# A nanobody at the strand and helix of a dodecin domain

The target was a dodecin domain-containing protein, and the binder a nanobody (VHH) of 122 residues.

Target sequence: MSVAKVIEINASSSKSMEDAVQHGLKKAAESVKNIKSAWVNEIKAVTKDDGTITEWRVNMKVNFIVD

Starting nanobody: EVQLVESGGGVVQPGGSLRLSCAASGFTSDFDAMYWYRQAAGIERELIASIYSDGSTDYVDSVKGRFTISRDNSENTMYLQMNSLRAEDTGLYYCAADEDDPDDGNFYVYYWGQGTLVTVSS

Structure prediction before any mutation:
């Protein structure tokens, strides 16, 4: 019997939004097996006073299957 | 199963105390840091206490002197001792853990627990 579960994670990258998502999922896969999808709930840009972006932060709910 | 599980929440009178626990299981890496966040209704989660692998701690001003974060020798469980509780401490308390080293390409990943409710009656 398979059960779908969700774990909530935050991930970050100094490079890009896509890199934050990809790095977060890759790291989660080291601990969480059978990842199927992720809901990207929020994306935040962290900036300096002049608006220069220094970090992308994402919040995700990662859907996976437990057999 | 990969999870962070908070426990110890409940209803308490102002001036009272509670001790929260966070048990981590199923993770393949050691955590660099563990955190307590709290969330009052309609507000974003607020970081309130941090404990790092070297044993150092940080607190926000609103809880400093009243709350103590600790981590037992097993490294699987973190605690938050909450003393002198006030009505404004009411909220959902989340455990979070950072599995990545921030220096590893400026990446990190946090995992979140489901939260434990603390109600300070007023």
């Amino acid at each position: 019997m398979s059960v779908a579960k969700v774990i909530e994670i935050n991930a970050s990258s100094s490079k890009s939004m896509e890199d934050a998502v990809q790095h977060g999922l890759k790291k989660a896969a080291e601990s969480v097996k059978n990842i199927k999808s992720a809901w990207v709930n929020e994306i935040k840009a962290v900036t300096k006073d002049d608006g220069t972006i220094t970090e992308w932060r994402v919040n995700m709910k990662v859907n996976f299957i437990v057999d | 199963e990969v999870q962070l599980v908070e426990s110890g929440g409940g209803v308490v009178q102002p001036g009272g105390s509670l001790r929260l626990s966070c048990a981590a299981s199923g993770f393949t890496s050691d955590f660099d840091a563990m955190y307590w966040y709290r969330q009052a209704a309609g507000i974003e989660r607020e970081l309130i206490a941090s404990i790092y692998s070297d044993g150092s701690t940080d607190y926000v001003d609103s809880v400093k002197g009243r709350f103590t974060i600790s981590r037992d020798n097993s490294e699987n469980t973190m605690y938050l001792q909450m003393n002198s509780l006030r009505a404004e401490d009411t909220g959902l308390y989340y455990c979070a853990a950072d599995e990545d080293d921030p220096d590893d390409g400026n990446f990190y990943v946090y995992y979140w627990g489901q939260g434990t409710l603390v109600t300070v009656s007023s």

Residues are numbered sequentially along each chain, not by an antibody scheme. Every structure and binding effect described here was computed rather than measured.

The starting nanobody laid the end of its CDR3 loop alongside a target strand. Its Y108, Y110 and framework W112 made backbone-to-backbone hydrogen bonds with target S12, N10 and E8, as neighbouring strands do in a sheet. The alternating side chains reached between that strand and a helix: binder F107 lay against target S12, S13, D19 and H23, binder V109 against target I9 and K27, and binder Y111 against target I7, I9 and A28.

Along the helix, binder T28 and E99 hydrogen-bonded to target S31. The framework added salt bridges from E1 to target K5 and from R45 to target E8. Each mutant was made from the best design so far, called the template.

## Y52K, D100R, G105D and F107Y

The mutant combining Y52K in CDR2 with D100R, G105D and F107Y in CDR3 was predicted to come out behind the template. It could not be placed reliably, so its contacts were unknown. Of the original residues, only F107 had been well engaged, while D100 had grazed target K27. Either the added hydroxyl at 107 or the altered charges could have been responsible.

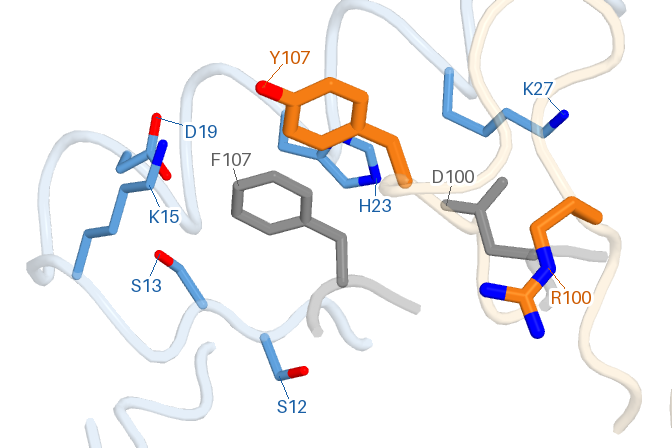
Binder F107Y and D100R are overlaid on the earlier pose near target S12, S13, D19, H23 and K27, with old side chains gray, new ones orange and target residues blue. Throughout, dashed lines are the polar contacts of just the one model drawn; the discussion ignores those that don't recur across predictions.

## T28K and F107N

With T28K in CDR1 and F107N in CDR3, the modelled grip on the target was far tighter than before. Binder N107 kept contact with target S12 and S13, gave up D19 and H23, and formed a hydrogen bond to the target backbone at S14. A small amide plausibly suited this serine-rich patch better than a phenyl ring.

Binder T28 had hydrogen-bonded to target S31 and the E30 backbone; the lysine lay against both residues and bonded to S31 through its own backbone. Binder Y108 also gained a bond to target S12 and contact with R57. Neither mutation was isolated, and both entered the template.

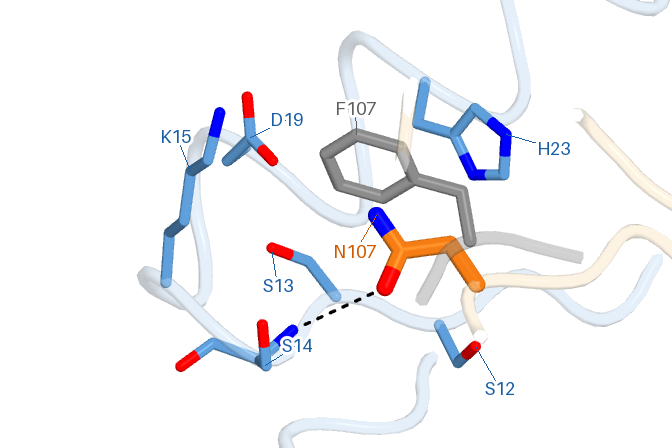
Binder F107N is shown with target S12, S13, S14, K15, D19 and H23.

## G26R and Y111L

G26R in CDR1 with Y111L in CDR3 amounted to a large downgrade in predicted binding. No dependable pose emerged. Leucine may have covered target I7, I9 and A28 less well than the broad tyrosine ring, or arginine may have fitted poorly where a glycine had only brushed target S31.

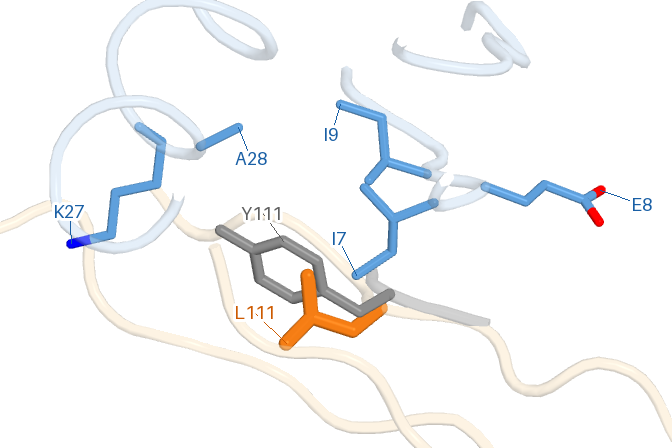
Binder Y111L is overlaid on the earlier pose beside target I7, I9 and A28.

## G105D and Y108W

In the model, the CDR3 mutations G105D and Y108W appeared to leave the nanobody much worse at binding. Its placement became uncertain. Binder G105 had made no lasting contact, but Y108 had rested on target N10, S12 and R57 and hydrogen-bonded to the last two. Tryptophan is bulkier and lacks the phenolic hydroxyl, making it the likelier cause, although this pair could not establish that.

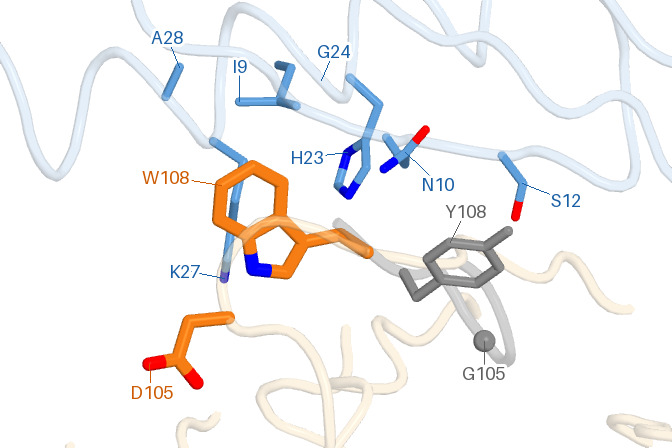
Binder Y108W and G105D are shown with target I9, N10, S12, H23 and K27.

## K28T and N107R

A mutant with K28T in CDR1 and N107R in CDR3 was expected to fall behind the template. The restored threonine hydrogen-bonded to target S31. Binder R107 reached target H23 and formed a salt bridge with D19, but lacked asparagine's bond to the S14 backbone. Meanwhile, binder Y108 lost its packing against target N10 and R57, and binder E99 approached the similarly charged target E30. The new salt bridge apparently did not repay these costs.

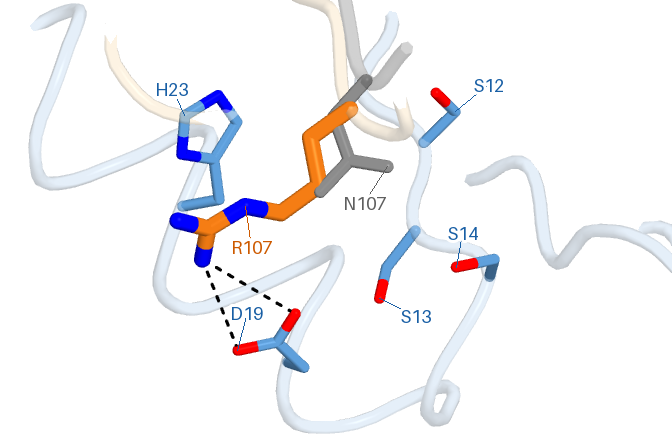
Binder N107R is shown with target S12, S13, S14, D19 and H23.

## K28R, D101N, D104S and Y111M

The computed grip was far looser after K28R in CDR1 and D101N, D104S and Y111M in CDR3. The mutant had no trustworthy pose. The two aspartates had contributed little or no contact, so suspicion fell on the other sites: flexible methionine replaced the ring over target I7, I9 and A28, and arginine put a larger charged group where lysine had met target E30 and S31.

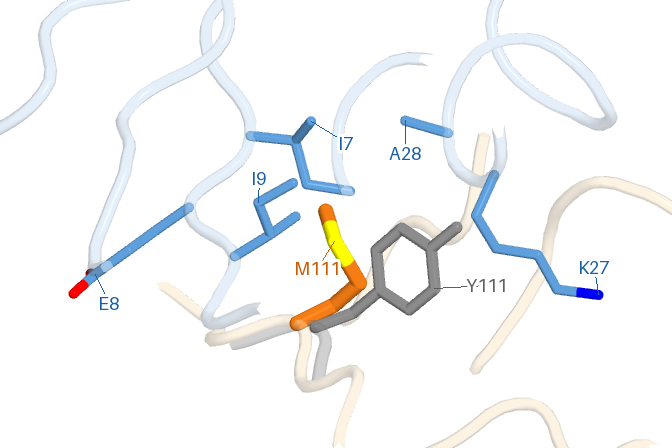
Binder Y111M is overlaid on the earlier pose beside target I7, I9 and A28.

## E99S and V109Y

The CDR3 pair E99S and V109Y was a severe downgrade to modelled binding. In the template, both residues had leaned on target K27, and the valine also met target I9. Tyrosine may have been too large for that space between strand and helix, but without a reliable pose, crowding could not be distinguished from loss of the glutamate contact.

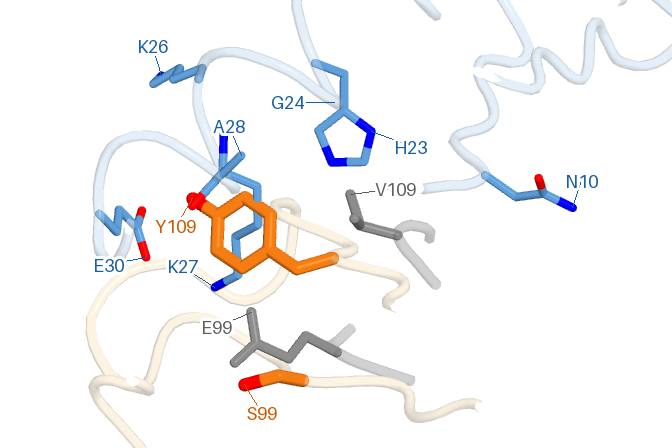
Binder V109Y and E99S are overlaid on the earlier pose near target N10, H23, G24, K27 and E30.

## Y108W

On its own, Y108W in CDR3 left the nanobody much worse at binding in the model. No convincing complex was obtained. This mutation was therefore enough to account for the earlier loss when it accompanied G105D. Aromatic character alone did not suffice, and the site probably favored tyrosine's shape against target S12 and its ability to hydrogen-bond to target R57.

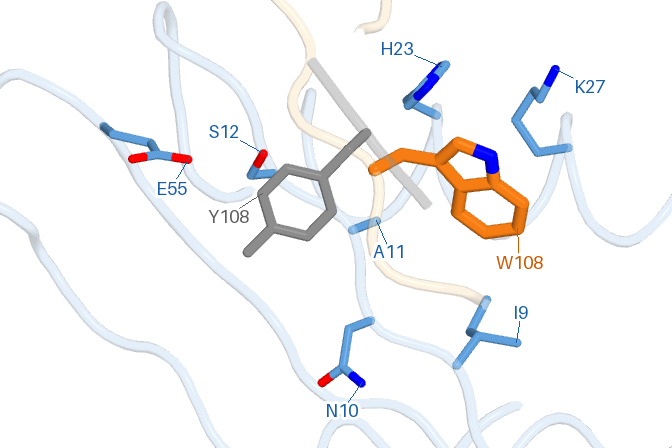
Binder Y108W is shown with target N10, A11, S12 and E55.

## S29F, D30S, N107Y and Y110D

The prediction put the mutant with S29F and D30S in CDR1 and N107Y and Y110D in CDR3 far behind the template. Its pose was unresolved. Neither CDR1 residue had held a steady contact. N107Y removed the amide that bonded to target S14, while Y110D put aspartate, a poor strand former, opposite target N10. Either could have disturbed the strand pairing.

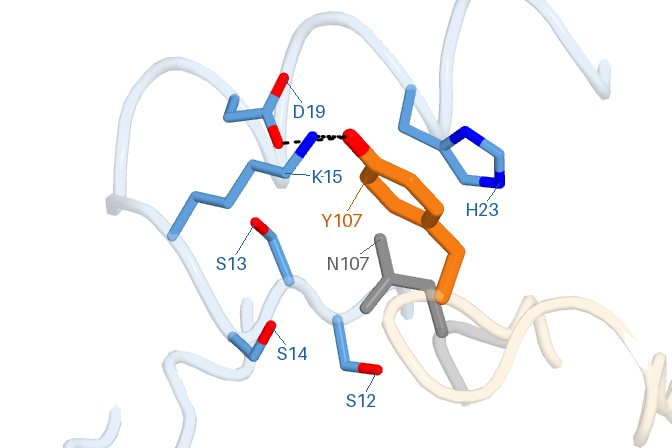
Binder N107Y is shown with target S12, S13, S14, K15, D19 and H23.

## Y52K, D100K, N106G and Y111F

With Y52K in CDR2 and D100K, N106G and Y111F in CDR3, the predicted grip was tighter than before. Binder F111 covered target I7, I9 and A28 as tyrosine had, suggesting that this nonpolar patch had no need of a hydroxyl. Binder K52 stayed out of contact, K100 merely grazed target K27 as aspartate had, and G106 lost a faint touch on target S12.

The contacts did not clearly explain the gain, particularly as binder E99 now sat near the negative charge of target E30. All four mutations were carried forward, including Y52K, which had earlier been part of a losing combination.

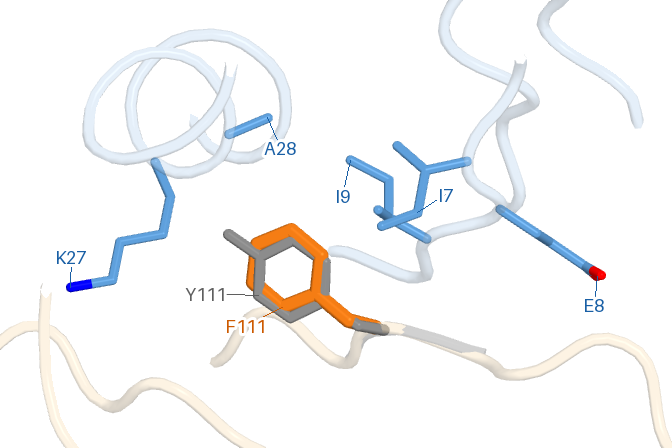
Binder Y111F is shown with target I7, E8, I9, K27 and A28.

## F27Y and K28R

F27Y and K28R, neighbours in CDR1, together proved a large downgrade to computed binding. Binder F27 had rested against target I7, whereas tyrosine only skimmed target S31. Binder R28 lost lysine's packing and backbone bond at the helix, retaining a marginal touch on target E30. Binder E99 also came away from target K27. Two chemically conservative changes thus seemed to loosen this whole edge of the interface.

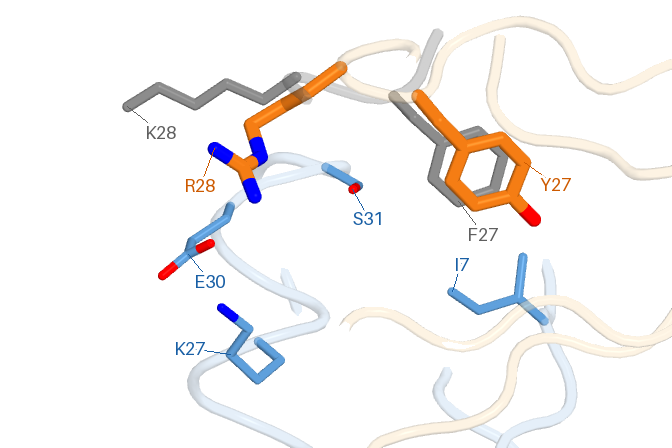
Binder K28R and F27Y are shown with target I7, K27, E30 and S31.

## F27S and Y108S

In the model, F27S in CDR1 with Y108S in CDR3 appeared to make a much poorer binder. No pose could be assigned with confidence. Serine was probably too short to replace either ring, the first against target I7 and the second against target A11, S12 and R57.

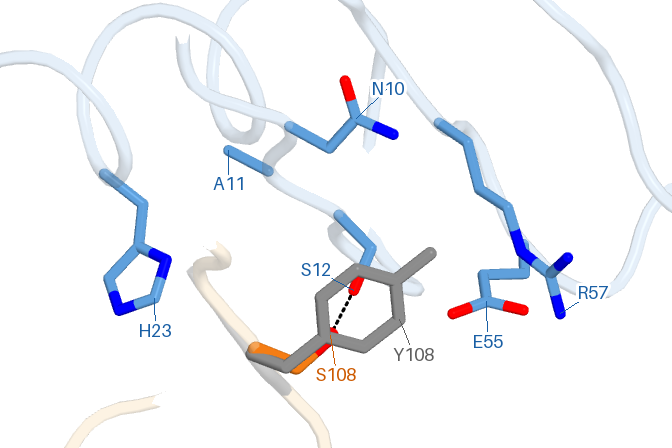
Binder Y108S is shown with target N10, A11, S12 and R57.

## D98E

The single CDR3 mutant D98E was predicted to come out ahead of the template. Neither aspartate nor glutamate made steady contact with the target, so the contacts offered no explanation. The extra methylene preserved the charge and may have helped support the loop from within. D98E joined the template.

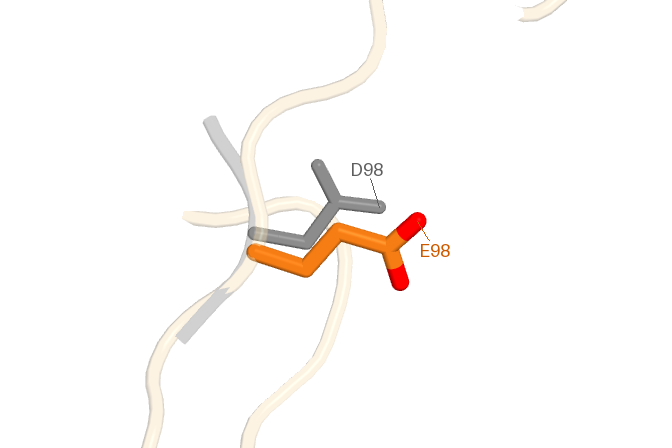
Binder D98E is shown with no target residue close enough to be drawn.

## N107V and Y108R

The modelled grip became far looser with N107V and Y108R in CDR3. Binder V107 touched target H23 in place of S12 and S13, and its side chain could not hydrogen-bond to S14. Binder R108 kept the backbone pairing with target S12 but lost the packing there and the bond to target R57, whose positive charge may have repelled it. Binder V109 also lost contact with target A11. Backbone pairing alone seemed insufficient at this end of the strand.

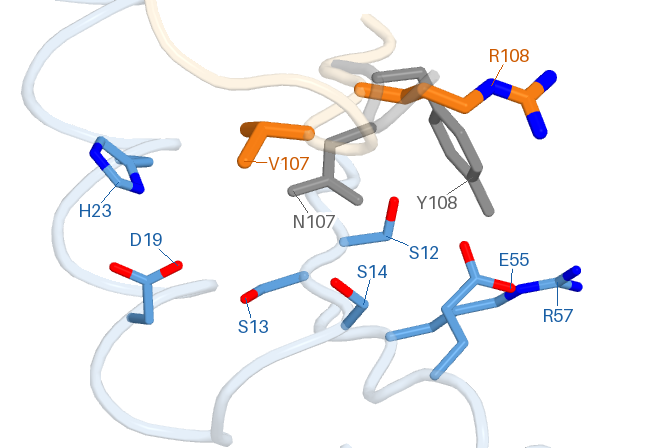
Binder Y108R and N107V are shown with target S12, S13, S14, H23 and R57.

## E99K and Y110R

E99K with Y110R, both in CDR3, represented a major downgrade in predicted binding. Reversing the charge at binder 99 might have relieved repulsion from target E30, but there was no reliable pose to show it. Although binder Y110 had bonded to target N10 through its backbone, its ring may have helped hold the strand in shape. The two effects could not be separated.

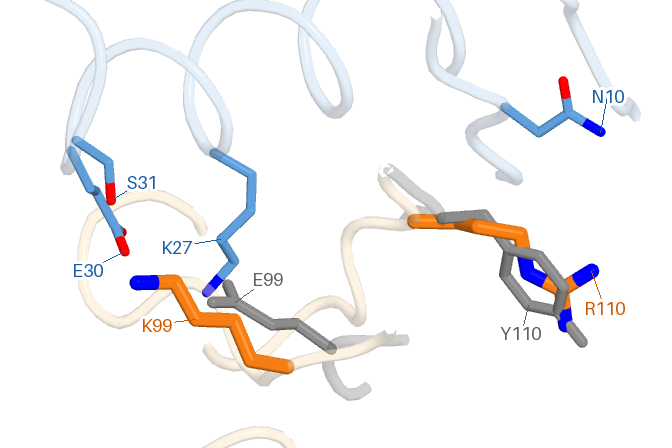
Binder Y110R and E99K are overlaid on the earlier pose near target N10, K27, E30 and S31.

## E99K, N107Q, Y108E and Y110V

As computed, the CDR3 mutations E99K, N107Q, Y108E and Y110V left the nanobody far worse at binding. Its position on the target was uncertain. Besides reversing the charge near target E30, they lengthened the amide that had reached target S14 and removed both tyrosines paired with target S12 and N10. Given the earlier sensitivity of binder Y108, its loss was a likely contributor.

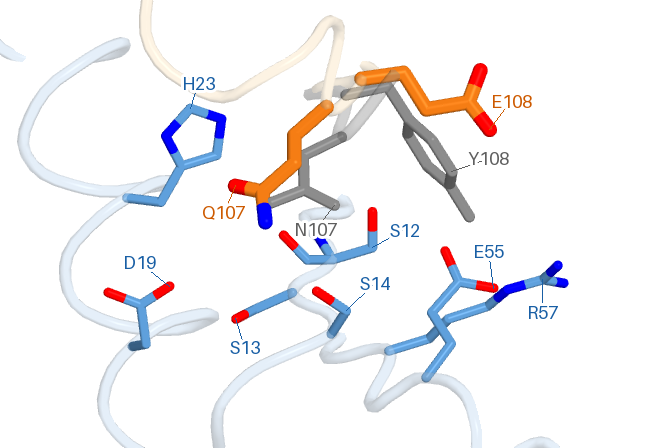
Binder Y108E and N107Q are shown with target S12, S13, S14, E55 and R57.

## G26Y, F27T, K28P and F111M

The mutant with G26Y, F27T and K28P in CDR1 and F111M in CDR3 was expected to fall far behind the template. It yielded no credible pose. Both phenyl rings that had met target I7 were gone, and a bulky residue replaced the glycine near target S31. Proline, which restricts the backbone and lacks an amide hydrogen, may also have disrupted the bond from binder 28 to target S31.

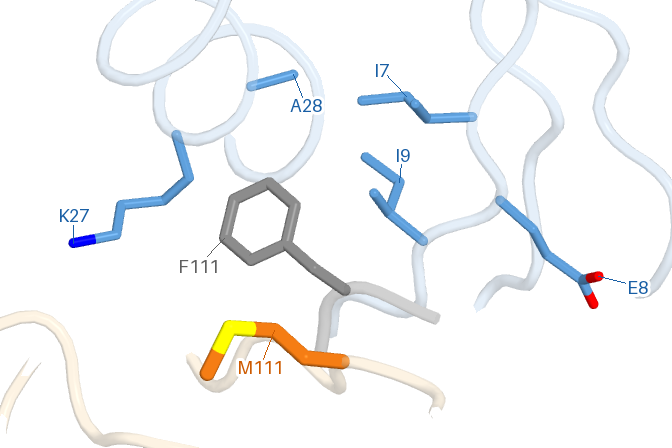
Binder F111M is shown with target I7, E8, I9, K27 and A28.

## T28K, Y52K, D98E, D100K, N106G, F107N and Y111F together

The best design was the template reached with D98E, which carried these seven mutations. Its predicted binding was far better than that of the starting nanobody, and its interface was modelled with confidence.

Final nanobody: EVQLVESGGGVVQPGGSLRLSCAASGFKSDFDAMYWYRQAAGIERELIASIKSDGSTDYVDSVKGRFTISRDNSENTMYLQMNSLRAEDTGLYYCAAEEKDPDDGGNYVYFWGQGTLVTVSS

It retained the original strand pairing and both framework salt bridges, and binder D104 formed another salt bridge with target K15.

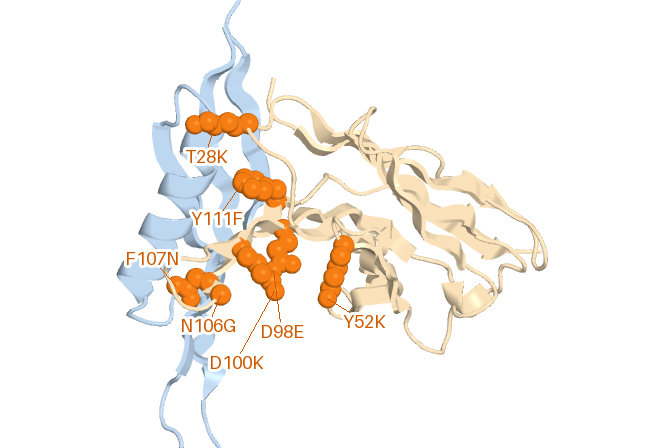
The whole final complex is shown with the target pale blue, the binder pale orange and the side chains that differ from the start as orange spheres.

## What the target wanted from a binder

The predictions favored a binder strand running from Y108 through Y110 to W112, paired with target S12, N10 and E8. At one end, they preferred closely fitted polar groups: asparagine at binder 107, reaching the backbone of target S14, and tyrosine at 108, bonding to target R57. Further along, they favored nonpolar cover for target I7, I9 and A28, supplied by a compact valine at binder 109, an aromatic ring at 111 and phenylalanine at 27. Lysine at binder 28 held the helix edge, salt bridges lined the rim, and glutamate was preferred to aspartate at 98 without steady target contact.

The clearest thing to avoid was tryptophan at binder 108. The predictions also went against every combination that otherwise replaced Y108 or Y110, enlarged V109, put leucine or methionine at 111, or altered F27, K28 or N107. Only Y108W and D98E were examined alone, so the other preferences remained inferences from mutations made together.